Interviewer: The target is a type II toxin-antitoxin system HigB family toxin from Sphaerotilaceae: MNVVSQTRLRLFWTTHPTAKGSLANWYRTVSHARWTCFADVRKTYNSADLVGNFVVFNIGDYFRVVVDIAYATRHVYIKHVFTHPEYERWNP

The starting nanobody, numbered sequentially along its chain, is: EVQLLESGGGLVQPGGSLRLSCAASGRLIDVLMEAWFRQAPGKERELVSEISDNGNTEYADSVKGRFTISRDNSKNTLYLQMNSLKPEDTAVYYCNALTVRGNDVYDYWGQGTLVTVSS

Backbone model:
């Protein structure tokens, strides 16, 4: 998948250093993935959730990545990177 | 160990241009992202621009439209073209490469090159 706004990851782990390894590995995995539907996403990340039009990834117990996926163009747009409390506040 | 070395810094007048280069002393393997950071005196280091392994580029709002990040794979060199320079761009500029080997993530940092924008 072509991951867009990858800088959001770097900005997040600059203030949350414990997220760096897991988020960098998430980016690498997604960059090499060929997802055509949400079922493919769940084969790679079985805890991934659909929340409205967003896909939400659980990155360890404390971090969340919220994306928009355009399957036809193979793009993943990073919308938010959250701690668990930030995600709950954002919650739809 | 691979080292990054910045060059191309110097003194330039407002409105001028500089091109920064970052060369690796050896081959970096499994590079995920490369970036330019800067640190002005008394300030925290800030991200200026980033290029991913798939070629996507991103810029800090303060440099959008003035700076361009690029990579020449044949020379194994990262560039930052800086146009329309302002006194606020005065800083030490650092290049960075982020690599992933297995599950381990490594940062490589250059020693920095000084850019001074002053009349």
């Amino acid at each position: 998948m072509n991951v867009v706004s990858q800088t959001r990851l770097r900005l997040f782990w600059t203030t949350h250093p414990t997220a760096k390894g897991s988020l960098a590995n998430w980016y690498r995995t997604v960059s090499h993935a060929r997802w055509t539907c949400f079922a493919d996403v769940r084969k790679t990340y079985n805890s991934a959730d659909l929340v409205g039009n967003f896909v939400v990834f659980n990155i360890g117990d404390y971090f969340r990545v919220v994306v928009d996926i355009a399957y036809a163009t193979r793009h993943v747009y990073i919308k938010h990177v959250f701690t668990h409390p930030e995600y709950e506040r954002w919650n739809p | 160990e691979v080292q990054l070395l910045e060059s191309g810094g110097g003194l330039v007048q407002p409105g001028g241009s500089l091109r920064l280069s970052c060369a690796a002393s050896g081959r970096l393997i499994d590079v995920l992202m490369e970036a330019w950071f800067r640190q002005a005196p008394g300030k925290e280091r800030e991200l200026v621009s980033e290029i991913s392994d798939n070629g996507n580029t991103e810029y800090a709002d303060s440099v959008k439209g003035r700076f361009t990040i690029s990579r020449d794979n044949s020379k194994n060199t990262l560039y930052l073209q800086m146009n329309s320079l302002k006194p606020e761009d005065t800083a030490v500029y650092y290049c960075n490469a982020l690599t992933v080997r297995g599950n381990d993530v490594y940062d490589y940092w250059g020693q920095g090159t000084l850019v001074t924008v002053s009349s």

Designer: All the structures and outcomes here are computed, and none has been measured.

Interviewer: Take G102N. The binder's G102, in CDR3, grazes the target's N25 and R28. With this mutation, would the binder be expected to hold on more firmly?

Designer: Yes, a firmer hold is predicted, and this variant becomes the running best. N102 only brushes the target's R28, but the binder's N103 now rests against the target's N25. Replacing a flexible glycine may steady the loop.

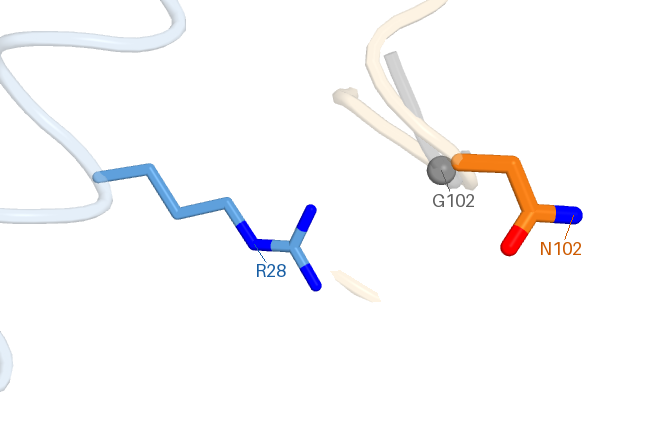
G102N beside the target's R28, with the old side chain gray, the new one orange and target residues blue. Only one of the repeated predictions is pictured each time, with dashes for its possible hydrogen bonds; a bond that most other predictions lack is treated as absent in the text.

Interviewer: The binder's L98, in CDR3, lies against the target's W13. Is L98D predicted to bind less well than the running best?

Designer: Yes, far weaker binding is predicted, so it is dropped. The variant has no reliable placement, so its contacts can't be read. Probably a charged aspartate is a poor substitute for leucine against a tryptophan ring.

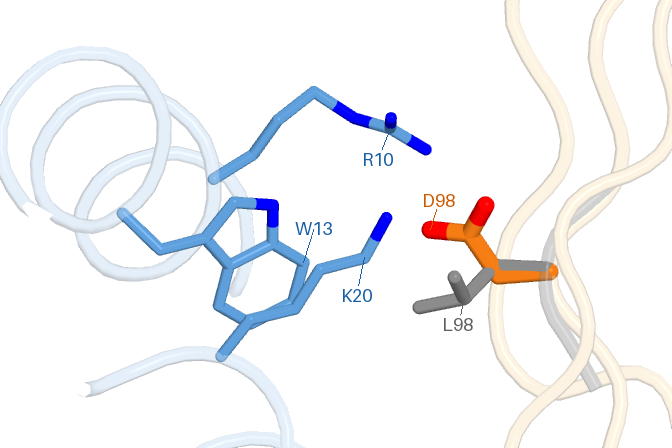
L98D laid onto the earlier design's pose, with the target's R10, W13 and K20.

Interviewer: In CDR2, the binder's N54 lightly touches the target's M1, N2, V3, Y27 and S31. Does N54Q improve predicted binding?

Designer: Yes, and it is carried forward. Q54 hydrogen-bonds to the backbone of the target's M1 and V3 and leans on its N2. The extra methylene likely brings the amide within reach of that backbone.

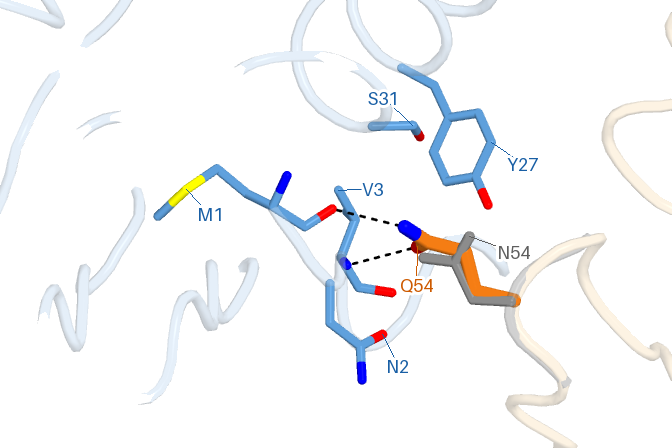
N54Q with the target's M1, N2, V3, Y27 and S31.

Interviewer: In CDR2, the binder's D53 hydrogen-bonds to the target's Y27. In CDR3, V100 sits against the target's A24 and R28, and R101 skims that arginine. How does D53H+V100M+R101V change predicted binding?

Designer: It leaves predicted binding about as is, and the running best stands. H53 lies against the target's Y27 and bonds to its S31, M100 extends to the target's N25, and V101 makes no lasting contact. Meanwhile, the binder's N103 loses the target's N25, and Q54 shifts from the target's N2 toward S31. Gains and losses may cancel.

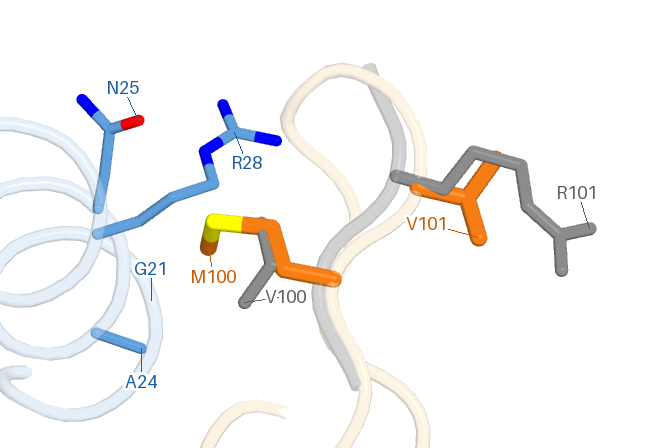
V100M and R101V with the target's G21, A24, N25 and R28.

Interviewer: The binder's M33, in CDR1, meets the target's Q6, W13 and Y27. T57, in CDR2, has no regular partner, and V100 still meets the target's A24 and R28. True or false: M33F+T57A+V100M changes predicted binding very little.

Designer: False; predicted binding improves, and all three mutations join the running best. F33 keeps the same partners, A57 stays out of contact, and M100 adds the target's N25. The binder's E58 gains hydrogen bonds to the target's Q6, though bonds elsewhere are lost. Phenylalanine may suit its aromatic neighbours, but no mutation can take the credit alone.

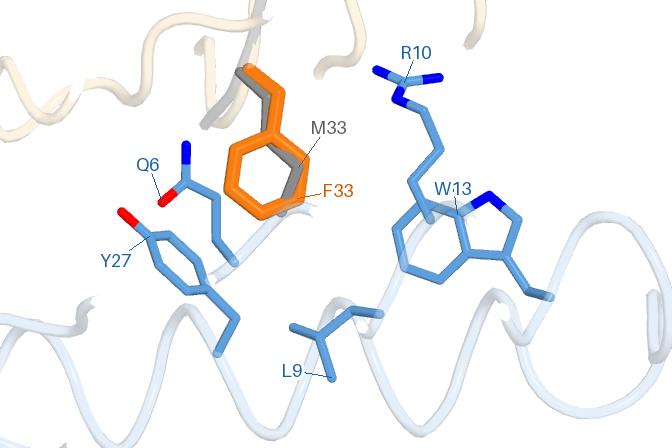
M33F with the target's Q6, L9, R10, W13 and Y27.

Interviewer: The binder's N103, in CDR3, now hydrogen-bonds to the target's R28. Would N103L give a firmer predicted hold?

Designer: No, about as firm as before, so it isn't kept. Leucine cannot make that bond and only grazes the target's N25 and R28. The bond seems dispensable.

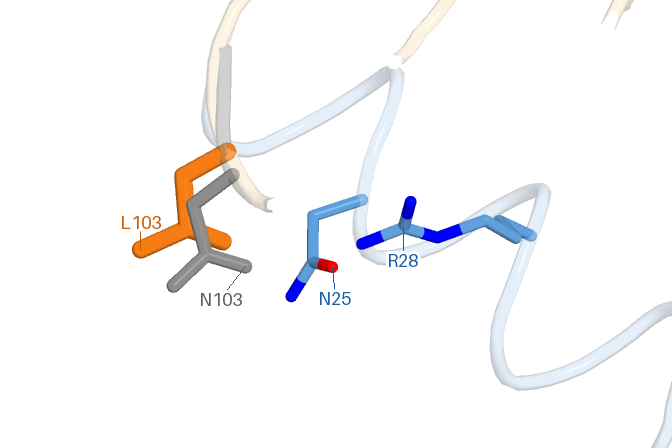
N103L with the target's N25 and R28.

Interviewer: The binder's R101 has no persistent contact at this point. Is R101V alone expected to bind less well?

Designer: No, comparable binding is expected, and the running best is unchanged. Valine also stays clear of the target, which likely explains why losing the charge matters little.

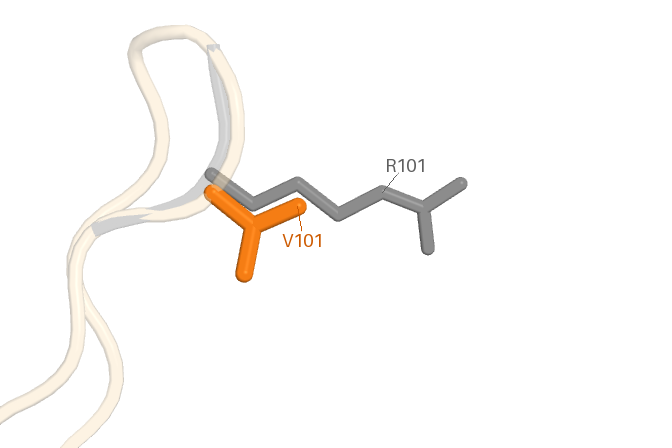
R101V, with no target residue close enough to draw.

Interviewer: The binder's D53 both bonds to and rests against the target's Y27, R101 is free, and N102 brushes the target's R28. Does D53H+R101V+N102G improve predicted binding?

Designer: No, it's roughly neutral and is set aside. H53 engages the tyrosine as aspartate did, and V101 skims the target's R28. That arginine now bonds to the binder's backbone at G102 and M100 instead of to N103, apparently an even trade.

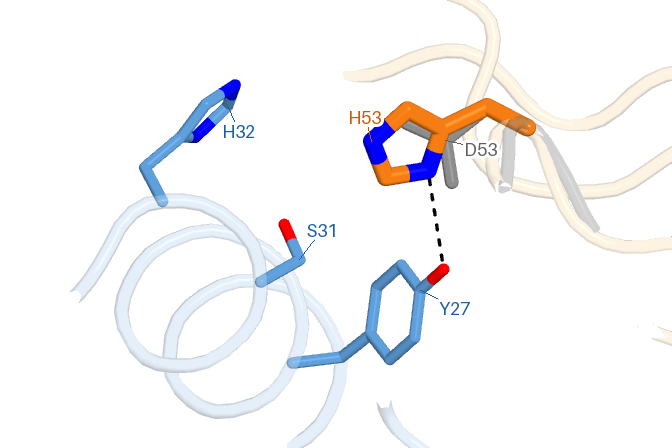
D53H with the target's Y27, S31 and H32.

Interviewer: How does N102G alone, at that light contact with the target's R28, change predicted binding?

Designer: It leaves predicted binding much as it is, so N102 stays. The G102 backbone bonds to the target's R28 while the binder's N103 lets go. This reverses the earlier G102N, so that mutation's benefit seems to depend on the surrounding sequence; the contacts don't settle why.

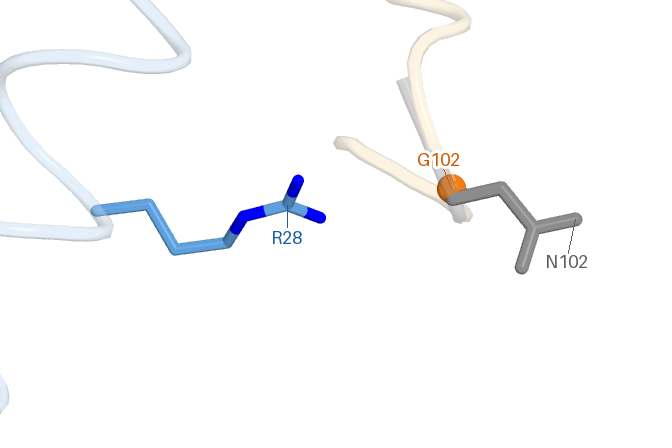
N102G with the target's R28.

Interviewer: Return to the binder's D53, against the target's Y27. True or false: D53H alone changes predicted binding very little.

Designer: True, and it isn't adopted. Histidine keeps both the hydrogen bond and the close contact with that tyrosine, suggesting that a negative charge isn't needed here.

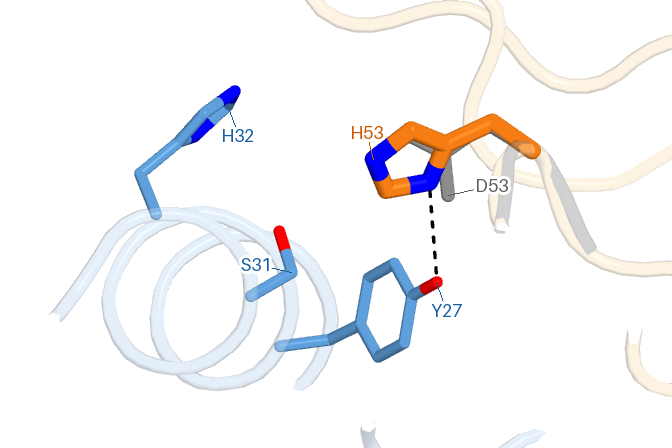
D53H on its own, with the target's Y27, S31 and H32.

Interviewer: Consider D53H+N102G+N103S. The binder's D53 engages the target's Y27, while N102 grazes its R28 and N103 bonds to it. Would the predicted hold be firmer?

Designer: No, about as firm, and the running best remains. H53 keeps the tyrosine, and the G102 backbone bonds to the arginine, but S103 falls out of contact. As with leucine, the side chain at 103 appears to matter little.

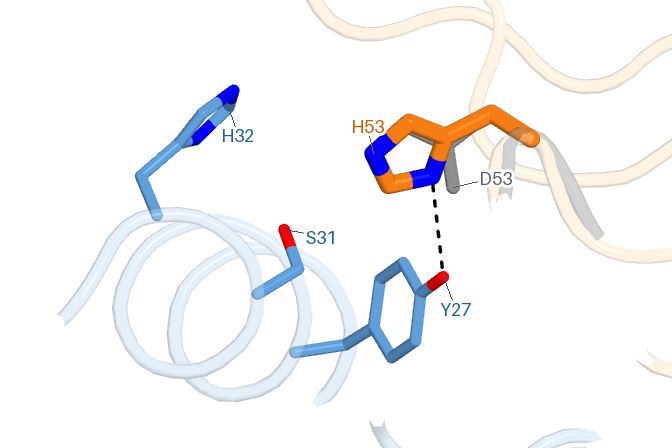
D53H from the D53H+N102G+N103S variant, with the target's Y27, S31 and H32.

Interviewer: The binder's E34, in CDR1, has no stable partner on the target; D53 and N102 meet the target's Y27 and R28 as before. Is E34K+D53H+N102G predicted to bind less well?

Designer: No, similar binding is predicted, and nothing is carried forward. H53 and G102 repeat their contacts, and the binder's N103 releases the target's R28. K34 doesn't engage the target either, probably why the charge reversal is tolerated.

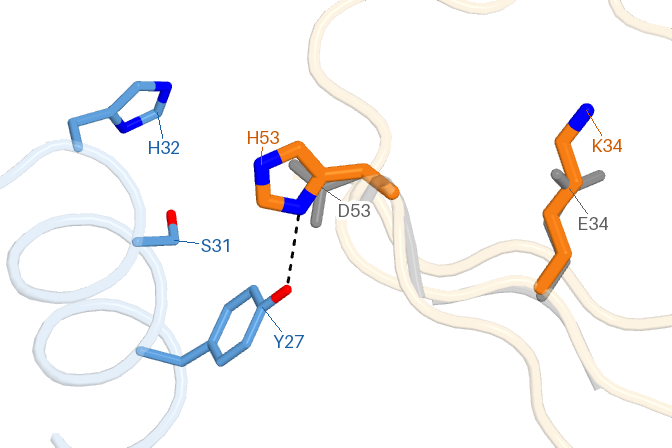
D53H and E34K with the target's Y27, S31 and H32.

Interviewer: The binder's D107, in CDR3, forms a salt bridge with the target's K20. Does D107E improve predicted binding?

Designer: No, it's roughly neutral, so aspartate stays. The longer glutamate pairs with both K20 and R10 on the target. Such bridges may earn little when water competes for the charges.

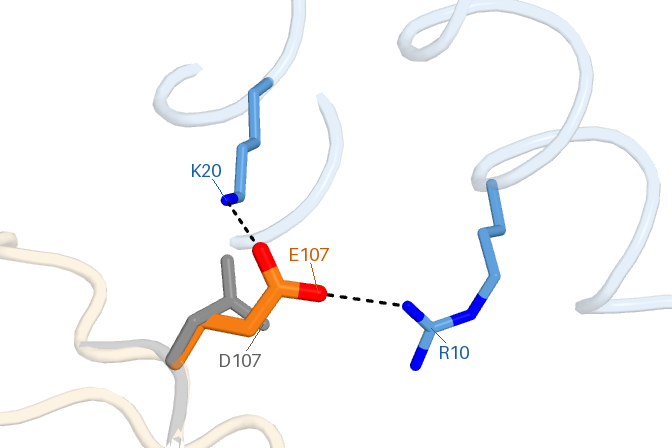
D107E with the target's R10 and K20.

Interviewer: And how does D107A, at that same bridge to the target's K20, change predicted binding?

Designer: It leaves predicted binding about level and isn't kept. Alanine loses contact with the target altogether. Since neither extending nor removing the bridge matters much, it probably contributes little.

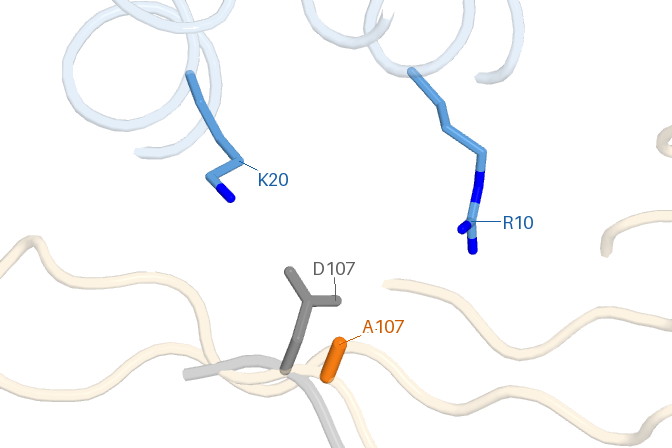
D107A with the target's R10 and K20.

Interviewer: The binder's V105, in CDR3, just reaches the target's K20, G21 and A24. True or false: V105Y changes predicted binding very little.

Designer: True, so valine remains. Tyrosine settles against the target's K20 and G21, and the binder's L98 also meets that lysine, while N103 loses its bond to the target's R28. There seems to be room for a ring, but little reward.

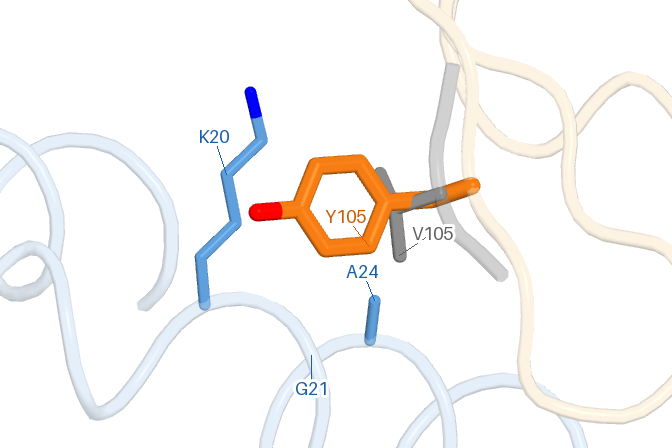
V105Y with the target's K20, G21 and A24.

Interviewer: In CDR1, the binder's L32 lies against the target's A24, Y27 and R28. In CDR2, N56 hydrogen-bonds to the target's N2, V3 and Q6, while E58 covers its S5 through T7, bonding to the backbone and side chains of Q6 and T7. Would L32P+N56D+E58R give a firmer predicted hold?

Designer: No, a far weaker one is predicted, and the variant is dropped. P32 retains only the target's Y27. D56 slides toward the target's V4, S5 and Q6, and R58 bonds to its S5 but no longer to Q6 or T7. Lost hydrophobic contact and a disrupted bond network are both plausible causes, and this variant can't separate them.

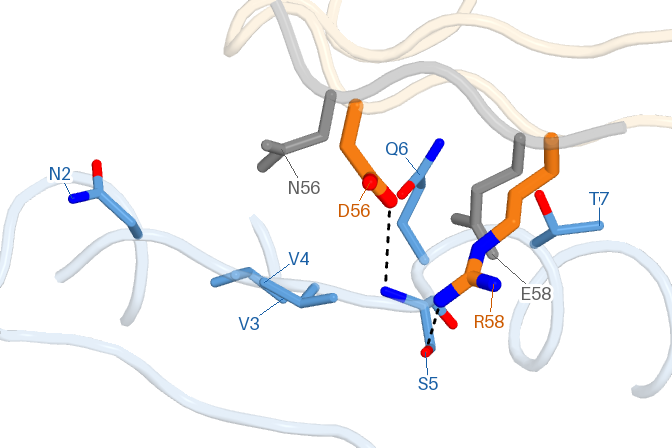
E58R and N56D with the target's N2, V3, V4, S5, Q6 and T7.

Interviewer: The binder's L98 still rests against the target's W13. Is L98W expected to bind less well?

Designer: Yes, much weaker binding is expected, so leucine stays. W98 touches more of the target, namely R10, W13, K20 and A24, but the binder's framework L47 loses the target's T7 and R10. The bulky ring may push the surfaces out of register. Together with L98D, this suggests a site that needs a hydrophobic side chain of moderate size.

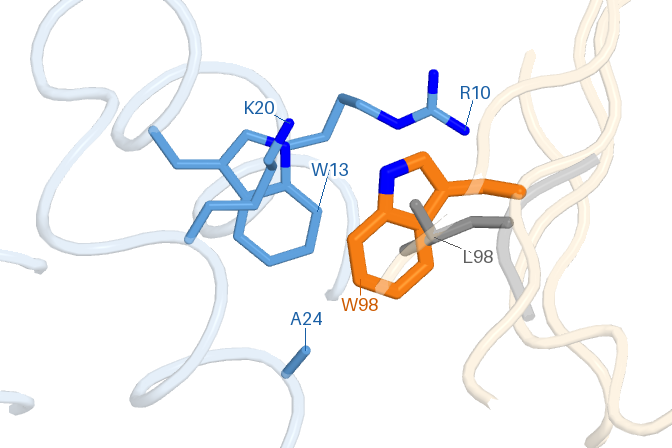
L98W with the target's R10, W13, K20 and A24.

Interviewer: Which design comes out best overall?

Designer: The one carrying M33F+N54Q+T57A+V100M+G102N. It is predicted to bind far better than the start, with a confidently modelled interface: EVQLLESGGGLVQPGGSLRLSCAASGRLIDVLFEAWFRQAPGKERELVSEISDQGNAEYADSVKGRFTISRDNSKNTLYLQMNSLKPEDTAVYYCNALTMRNNDVYDYWGQGTLVTVSS

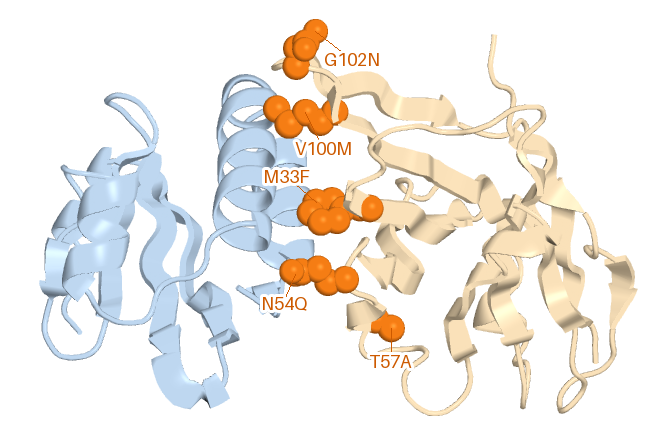
The whole final complex, with the target pale blue, the binder pale orange and the side chains that differ from the start as orange spheres.

Interviewer: What does this target want from a binder?

Designer: The predictions favor hydrophobic cover for its helical face: leucine at binder position 98 against the target's W13, with L32, F33 and M100 spread over its Q6, W13, A24, Y27 and R28. The target's N-terminal stretch suits hydrogen-bonding side chains, with glutamine at binder position 54 the clearest case, alongside N56 and E58. The target's R10 is held by a salt bridge from the binder's E50, a hydrogen bond from N96 and contact with framework F37 and L47, though none of those was varied.

Binder positions 34, 53, 101, 103, 105 and 107 tolerate the substitutions tried, without predicted gain, and 102 does so in the later background. The predictions argue against aspartate or tryptophan at 98, against L32P+N56D+E58R as a combination, and against assuming that more contacts mean tighter predicted binding.